The surface this binder covers is a broad face built mostly of β-strands, rich in aromatic side chains and dotted with charged ones. It belongs to the target, small ribosomal subunit protein bS6 from unclassified Marinitoga, a component of the bacterial ribosome; the sequence used may be one domain of it. The binder is a helical minibinder of 63 residues. Structures and binding outcomes here are all computed, and none has been measured.

Target sequence: MKERIYEVMFIVSPELSEENRNNEVEKVKNWIEEKVGGEIQHWERWGMRKLAYRTHQGYTEGDYTWGIFKATPDKVNALDGLFRINSQNTFRWQVFRREDLEKAEKIKQKKVEENKEVVVEEPVNSEE
Starting binder sequence: MDEEFKEALDELYEQLDYVKKNYSESEASMLFRIAFFSYLIAFGNYEYNQEVYSELIDYWNSN

The two are predicted to dock like this:
């Protein structure tokens, strides 16, 4: 089964203390690694940021985290259920497939194969 | 696509252009995603979210 590249962004409740927000971020990371079996490629804590609009809960800010991971599509579906159960702590989330990153990786792999042939003959001219 | 959604999307495209021009790639990428996610909080439509995001990403990658 072919792995896909996914992007996740989620917002942790501003009502939680900084320590509890940190724990929530680690909890989500553990869901991806342990329950989804995903391989994290990028993980960035962006911190407390203003929202463009007030949420139904009345929040004007939230604690943002962003990541990129590889996983199989049959396992990624479990992540939405985990977020829904935990929605009081992580009140917004989105998981998007990044087909553009998948395509870019294929082009990079194809370029590496071509450069191996060129590098054998003219290594100084390699663009890598 | 309703009119509020379309108008917010047009504003987002203007923000993308500004941010890409005036910030480093890593900062611009972060600001772009924060803006889009704020948009989803306000105007999100689950039926369109992946397609809208894919189009935004294609636009971003083309500029």
């Amino acid at each position: 089964m072919k792995e896909r590249i996914y992007e996740v962004m989620f917002i942790v409740s501003p009502e939680l203390s900084e320590e509890n927000r940190n724990n929530e971020v680690e909890k989500v990371k553990n869901w991806i690694e342990e329950k989804v079996g995903g391989e994290i490629q990028h993980w960035e804590r962006w911190g407390m940021r203003k929202l463009a609009y007030r949420t139904h809960q009345g929040y004007t800010e939230g604690d943002y985290t962003w990541g990129i991971f590889k996983a199989t599509p049959d396992k990624v579906n479990a992540l939405d259920g985990l977020f829904r159960i935990n929605s009081q702590n992580t009140f917004r989330w989105q998981v998007f497939r990044r087909e553009d990153l998948e395509k870019a990786e294929k082009i990079k792999q194809k370029k590496v194969e071509e450069n191996k042939e060129v590098v054998v003959e003219e290594p100084v001219n390699s663009e890598e | 696509m309703d009119e509020e959604f379309k108008e917010a999307l047009d504003e987002l495209y203007e923000q993308l252009d500004y941010v890409k021009k005036n910030y480093s790639e890593s900062e611009a990428s972060m600001l772009f995603r924060i803006a889009f996610f704020s948009y989803l909080i306000a105007f999100g439509n689950y039926e369109y979210n992946q397609e809208v995001y894919s189009e935004l990403i294609d636009y971003w990658n083309s500029n």

On the target's strands, M9, I11, W46, Y64, W66, W93 and F96 offer greasy, largely aromatic surface. Charge comes from E7, R49, R92 and R97 on strands, R98 in a loop and D100 in a helix. The starting binder meets this face with two helices. From its helix 2, M30 and I34 rest against target W46 and R49, F37 sits among target M9, I11, Y64 and W93, and F36 and L40 reach target F96. Binder R33 forms a salt bridge with target E7, although target R98, a like charge, is close by. From helix 3, the side chain of binder Q50 hydrogen-bonds to the backbone of target R97, binder Y53 bonds to target E7, and binder N61 bonds to target D100.

Each variant below is compared with the running best, which at first is this starting design. Substitutions predicted to improve binding are kept; the others are dropped.

Does the binder bind the target better with R33F and F43Y in helix 2 and Q50L in helix 3?
Result: No, it is predicted to be far worse, and the starting design remains the running best. R33 holds a salt bridge with target E7 and lies against M9, W46 and W66; F43 touches target Y53; Q50 touches F96 and bonds to the backbone of R97. The model finds no reliable placement for the variant, so its new contacts cannot be read. Phenylalanine and leucine can make neither the salt bridge nor the hydrogen bond, which probably matters, but the three substitutions are not separated.

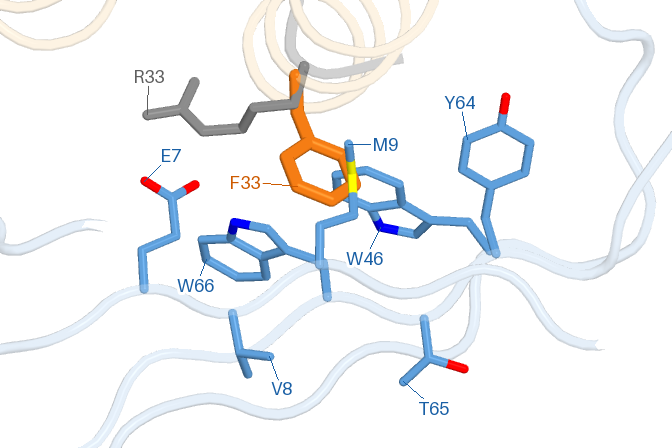
Close-up of R33F, with the variant laid onto the earlier design's pose: old side chain gray, new one orange, and target residues including E7, M9, W46 and W66 blue. Only one of the repeated predictions is pictured each time, with dashes for its possible hydrogen bonds; the text goes by what most predictions agree on, which may be fewer bonds.

Would E7K in helix 1 with S26K, S38E and I41A in helix 2 help or hurt the interaction with the target?
Result: Help, according to the prediction, and all four carry forward into the new running best. Binder positions 7 and 26 have no lasting contact with the target before or after. S38 touches target A52 and bonds to Y64; E38 keeps both, adds L51 and Y53, and bonds to the backbone of A52. I41 gives up target T55 and most of its hold on R92 when it becomes alanine. The longer, polar glutamate plausibly reaches more of the target, though the credit belongs to the group.

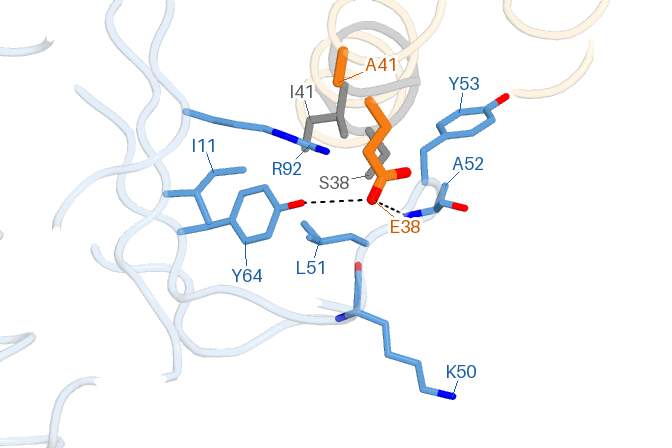
Close-up of S38E and I41A, with target residues L51, A52, Y53, Y64 and R92 among those drawn.

Is the F37M variant, changed in the middle of helix 2, predicted to strengthen or weaken binding to the target?
Result: Predicted to strengthen it, so M37 joins the running best. The new side chain touches the same target residues as the old one: M9, I11, R92, W93 and Q94. Nearby, binder R33 settles against target E7 and M9 but leaves W66, while binder E38 loses Y53 and its bond to Y64. These mixed shifts do not explain the gain. Methionine's slimmer, more flexible chain may simply suit this crowded, greasy spot.

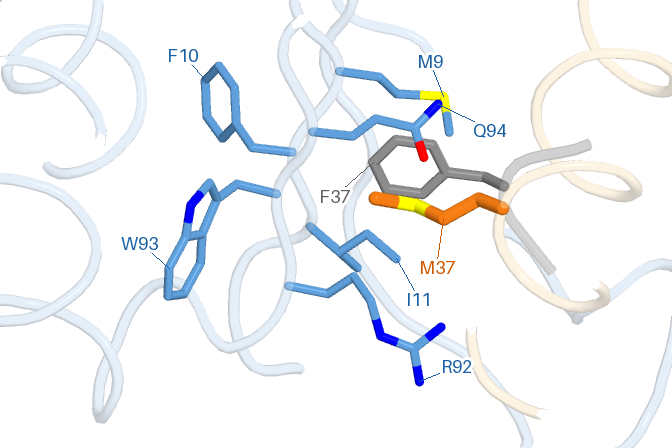
Close-up of F37M, with target residues M9, F10, I11, R92, W93 and Q94.

How does E47D, in a binder loop, alter the way the binder recognises the target?
Result: Recognition is predicted to be essentially unchanged, and the running best stays as it was. Neither E47 nor D47 has a lasting contact with the target. The substitution keeps the negative charge and only shortens the side chain, so a neutral outcome away from the interface is unsurprising.

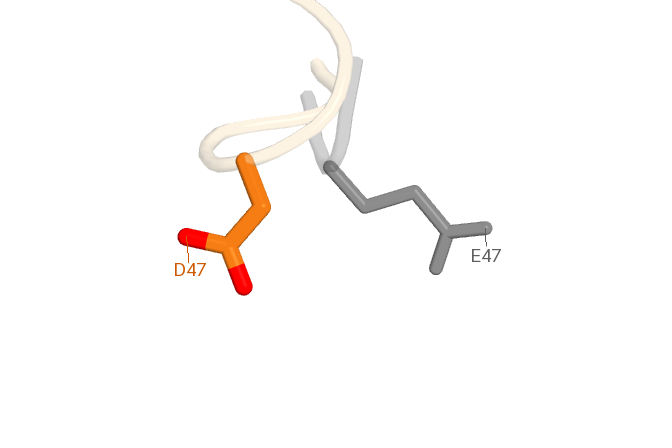
Close-up of E47D, where no target residue is close enough to be drawn.

Is the variant with L40T in helix 2 and I57L and N61L in helix 3 worse at binding than the running best?
Result: Yes, it is predicted to be worse, and none of the three is kept. L40 lies against target F96; T40 loses that contact and bonds to R92 instead. I57 touches target R98 and D100, whereas L57 keeps only R98. N61 bonds to target D100, and L61 merely grazes it. Leucine has no polar group with which to replace that bond, a likely part of the cost, but the shares of the three cannot be told apart here.

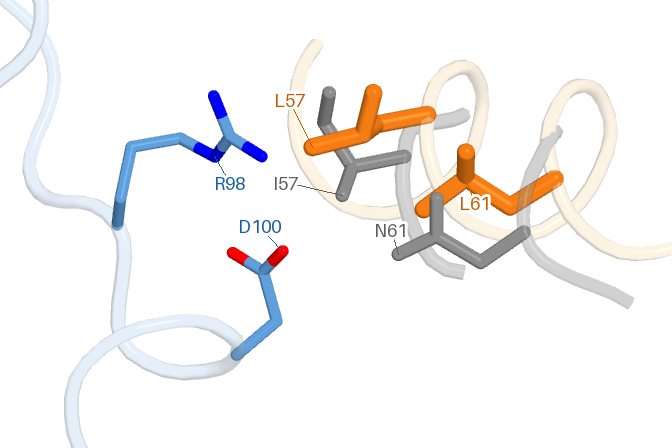
Close-up of I57L and N61L, with target residues R98 and D100.

How would you describe the impact of R33N, E38V and A42Y in helix 2, together with Y53V in helix 3, on binding?
Result: Strongly negative, by prediction, so the running best stands. In it, R33 touches target E7, M9 and W46 and keeps its salt bridge with E7. E38 rests on target L51, A42 has no lasting contact, and Y53 bonds to target E7 while lying against F96. The variant gets no dependable pose to compare. Asparagine lacks arginine's charge and valine cannot hydrogen-bond through its side chain, so the link to E7 probably suffers at both places, though no single substitution can be blamed.

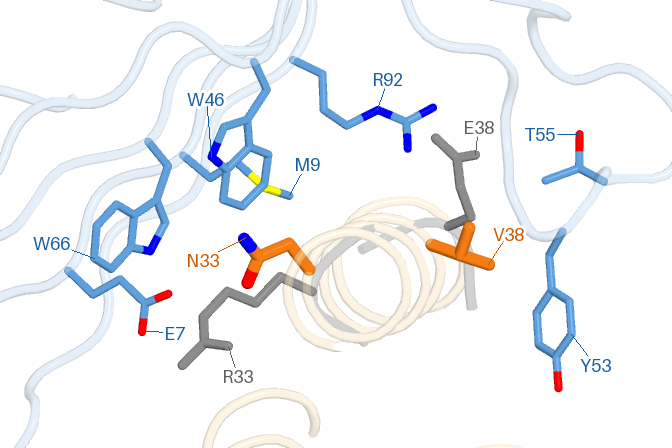
Close-up of R33N and E38V, with the variant laid onto the earlier design's pose, and target residues E7, M9, W46, Y53 and W66 among those drawn.

Does the binder bind the target better with F5R in helix 1, Y39F in helix 2 and Y48D in a loop?
Result: Yes, it is predicted to be better, and all three enter the running best. None of these positions has a lasting contact with the target, before or after. The one recorded change is that binder E38, itself unaltered, again lies against target Y53. That is little to account for the gain, so the contacts leave it largely unexplained. Two of the substitutions replace an aromatic side chain with a charged one, which may suit the binder itself.

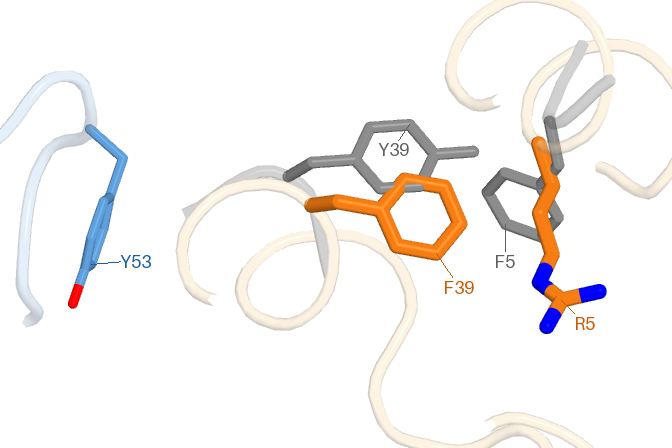
Close-up of Y39F and F5R, with target residue Y53.

Would K26Q and E38T in helix 2, with Y53N in helix 3, help or hurt the interaction with the target?
Result: Hurt, and by a large margin in the prediction; the running best is unchanged. K26 only grazes target E44. E38 lies against target Y53, and binder Y53 bonds to target E7 and rests on F96. The model does not settle on a trustworthy arrangement for the variant. Asparagine is polar but has no aromatic ring to set against F96, a plausible loss, yet the effect belongs to the three together.

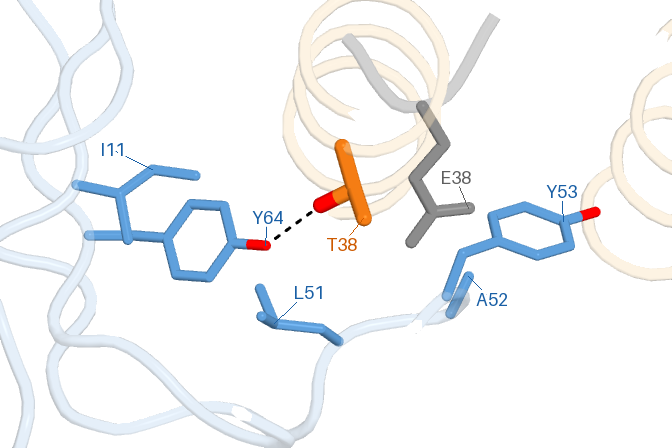
Close-up of E38T, with target residues I11, L51, A52, Y53 and Y64.

Is the Q50D variant, changed in helix 3, predicted to strengthen or weaken binding to the target?
Result: Predicted to weaken it greatly, so Q50 stays. Q50 lies against target F96 and R97, and its side chain bonds to the backbone of R97. D50 still touches F96 but loses R97 and that bond. Elsewhere, binder E27 loses its salt bridge with target R49, the backbone of binder M37 loses its bond to target R92, and binder I34 gains W46. The shorter aspartate probably cannot span the same distance as glutamine. As a lone substitution, this is clear predicted evidence against aspartate here.

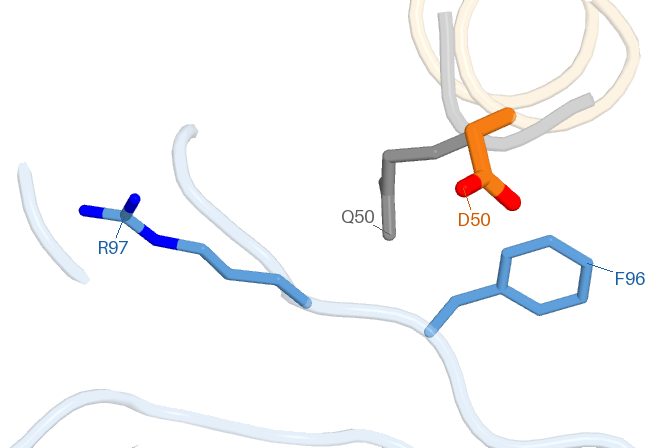
Close-up of Q50D, with target residues F96 and R97.

How do I34W and E38Y in helix 2, N49G in the loop-side end of helix 3 and I57A further along that helix alter the way the binder recognises the target?
Result: Recognition worsens sharply in the prediction, and all four are dropped. I34 rests on target Y64, E38 on Y53, and I57 on R98 and D100, while N49 only skims F96. No new contacts can be reported, because the predicted pose is not reliable. Tryptophan is much bulkier than isoleucine and alanine much smaller, so fit may be lost in both directions, but the substitutions are not isolated.

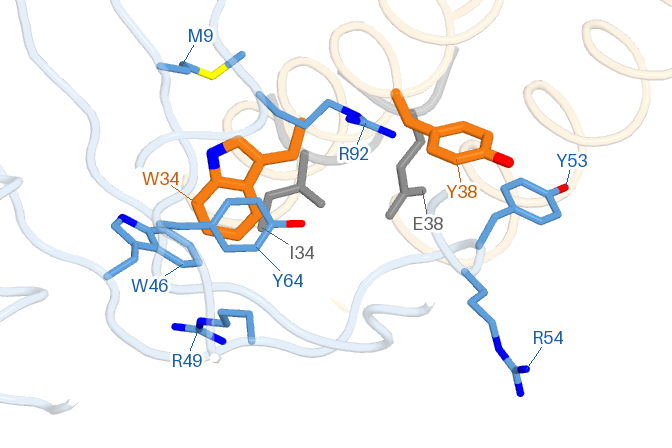
Close-up of I34W and E38Y, with target residues M9, W46, R49, Y53 and Y64 among those drawn.

Is the variant with R33N, I34V and E38S, all in helix 2, worse at binding than the running best?
Result: Yes, it is predicted to be far worse, and the running best holds. R33 has its salt bridge with target E7 and contacts with M9 and W46; I34 touches Y64; E38 touches Y53. The variant's own contacts remain unknown for want of a confident model. I34V is a mild trim, whereas R33N removes a charge facing E7, so the latter is the likelier source of harm, though this variant cannot prove it.

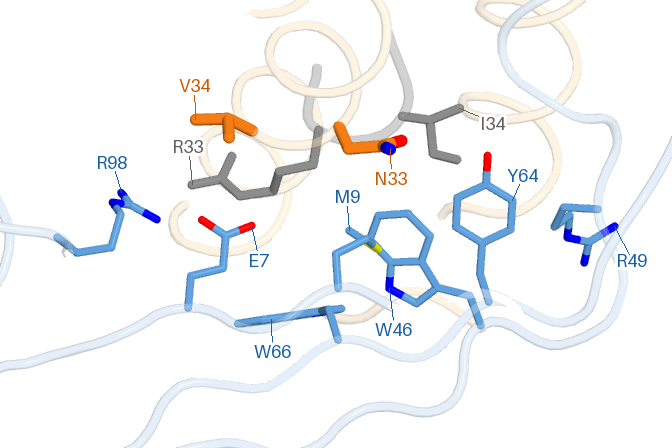
Close-up of R33N and I34V, with target residues E7, M9, W46, Y64 and R98 among those drawn.

How would you describe the impact of M30Q in helix 2, with N49D and Y53E in helix 3, on binding?
Result: Strongly negative, by prediction, and nothing is carried forward. M30 lies against target W46 and R49, N49 only skims F96, and binder Y53 bonds to target E7 and rests on F96. Again the model offers no pose firm enough to interpret. Y53E would set a negative charge near the negative target E7, a probable source of repulsion, but M30Q also changes a greasy contact and the two are not separated.

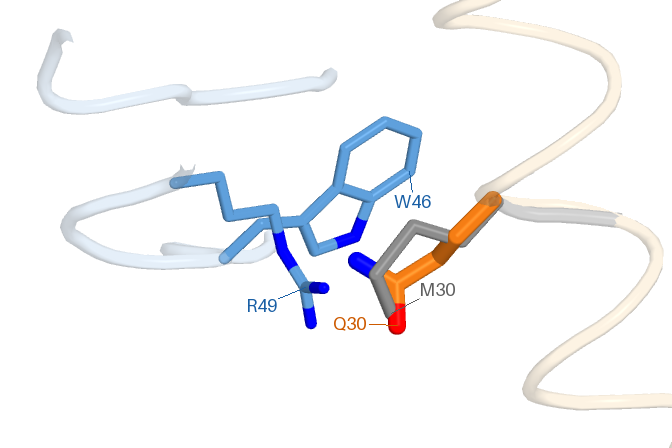
Close-up of M30Q, with the variant laid onto the earlier design's pose, and target residues W46 and R49.

Does the binder bind the target better with R33K in helix 2 and Q50D and I57E in helix 3?
Result: No, the prediction is far worse, and the running best is kept. R33 pairs with target E7, Q50 bonds to the backbone of R97, and I57 lies against R98 and D100. The variant's placement is too uncertain to show what replaces them. Q50D is already predicted to be very costly alone, which may be enough to explain this outcome. Lysine keeps the positive charge at position 33, so this variant says little about whether it could serve there.

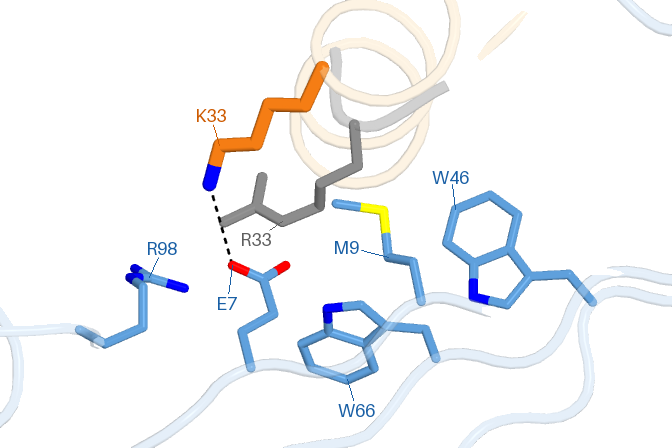
Close-up of R33K, with target residues E7, M9, W46, W66 and R98.

Would N61L, near the end of helix 3, help or hurt the interaction with the target?
Result: Hurt, with a large predicted loss, so N61 remains. N61 bonds to target D100; L61 has no lasting contact at all. Further off, binder E27 loses its salt bridge with target R49, M30 loses R49, and the backbone of M37 loses its bond to R92, while I34 gains W46. A greasy side chain cannot replace a hydrogen bond to a charged aspartate, the likeliest local reason.

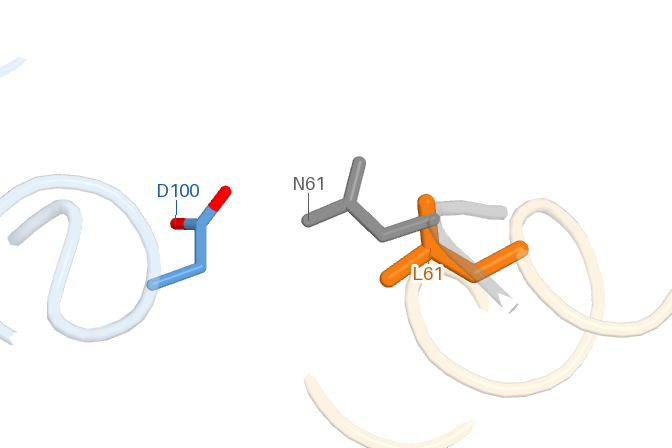
Close-up of N61L, with target residue D100.

Is the E27K variant, changed in helix 2, predicted to strengthen or weaken binding to the target?
Result: Neither; predicted binding stays about the same, and E27 is retained. E27 forms a salt bridge with target R49, and K27 makes no lasting contact. Lysine and R49 are both positive, so the lost pairing makes sense, but the unchanged prediction suggests that this salt bridge contributes little.

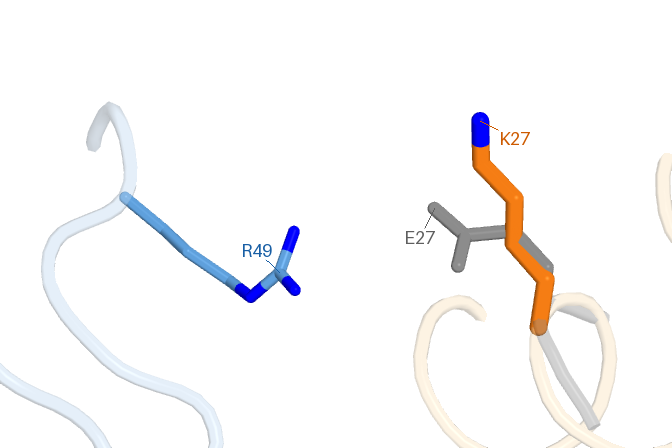
Close-up of E27K, with target residue R49.

How does R33Y, in helix 2, alter the way the binder recognises the target?
Result: Recognition worsens greatly in the prediction, and R33 stays. Y33 still touches target E7, M9 and W46, and even adds W66 and a hydrogen bond to R98. What disappears is the salt bridge with E7, along with the bond from the backbone of binder M37 to target R92. Since the contact area is largely kept, the missing positive charge is the likely reason.

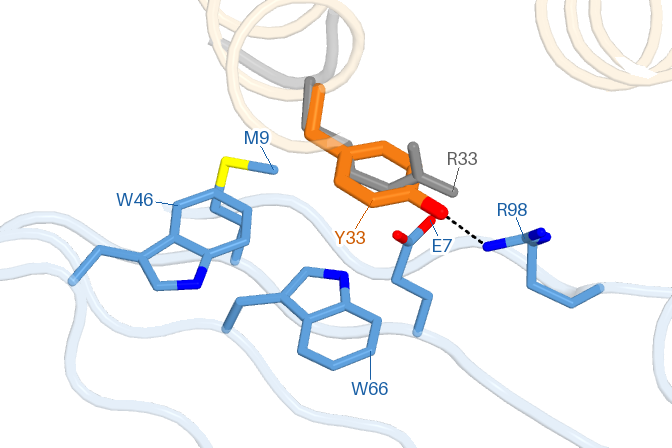
Close-up of R33Y, with target residues E7, M9, W46, W66 and R98.

Is the R33I variant, at the same helix 2 position, worse at binding than the running best?
Result: Yes, it is predicted to be far worse, and the running best is unchanged. R33 combines its salt bridge to target E7 with contacts to M9 and W46. The model gives I33 no confident placement, so the replacement contacts are unknown. Isoleucine could suit the greasy neighbours but cannot pair with E7, which again points to charge.

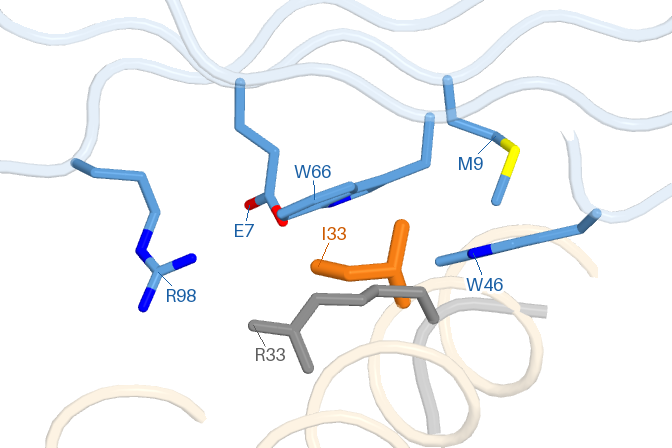
Close-up of R33I, with target residues E7, M9, W46, W66 and R98.

Which design stands at the end? It is the running best that carries E7K, S26K, S38E and I41A, then F37M, then F5R, Y39F and Y48D. It is predicted to bind far better than the starting design.

Final binder sequence: MDEERKKALDELYEQLDYVKKNYSEKEASMLFRIAFMEFLAAFGNYEDNQEVYSELIDYWNSN

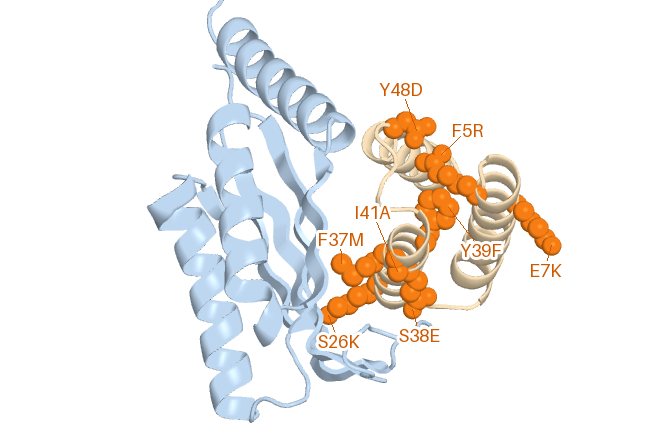
The whole final complex, with the target pale blue, the binder pale orange and the side chains that differ from the start shown as orange spheres.

What does this target want from a binder? The predictions favor a positive charge that also touches greasy surface at binder position 33, facing target E7, M9 and W46. Tyrosine and isoleucine each fail there alone, and phenylalanine and asparagine fail in company; lysine remains unresolved. At position 50 they favor a side chain long enough, and polar enough, to bond to the backbone of target R97: aspartate alone is costly, and leucine appears only in a poor group. At position 61 they favor a polar side chain that can bond to target D100, and leucine is best avoided.

Position 37 sits in a greasy pocket of the interface, where methionine is favored over phenylalanine. Other positions carry more doubt, because they change only in groups. Tyrosine at 53, near target E7 and F96, is never improved upon by valine, asparagine or glutamate. Greasy side chains at 30, 34, 40 and 57 look worth keeping, and glutamate at 38 arrives with a gain while its later replacements all fall in poor variants. Position 27 tolerates a reversed charge, so a salt bridge on the model is not always worth much. Finally, substitutions that never touch the target can accompany a predicted gain, so the rest of the binder deserves attention too.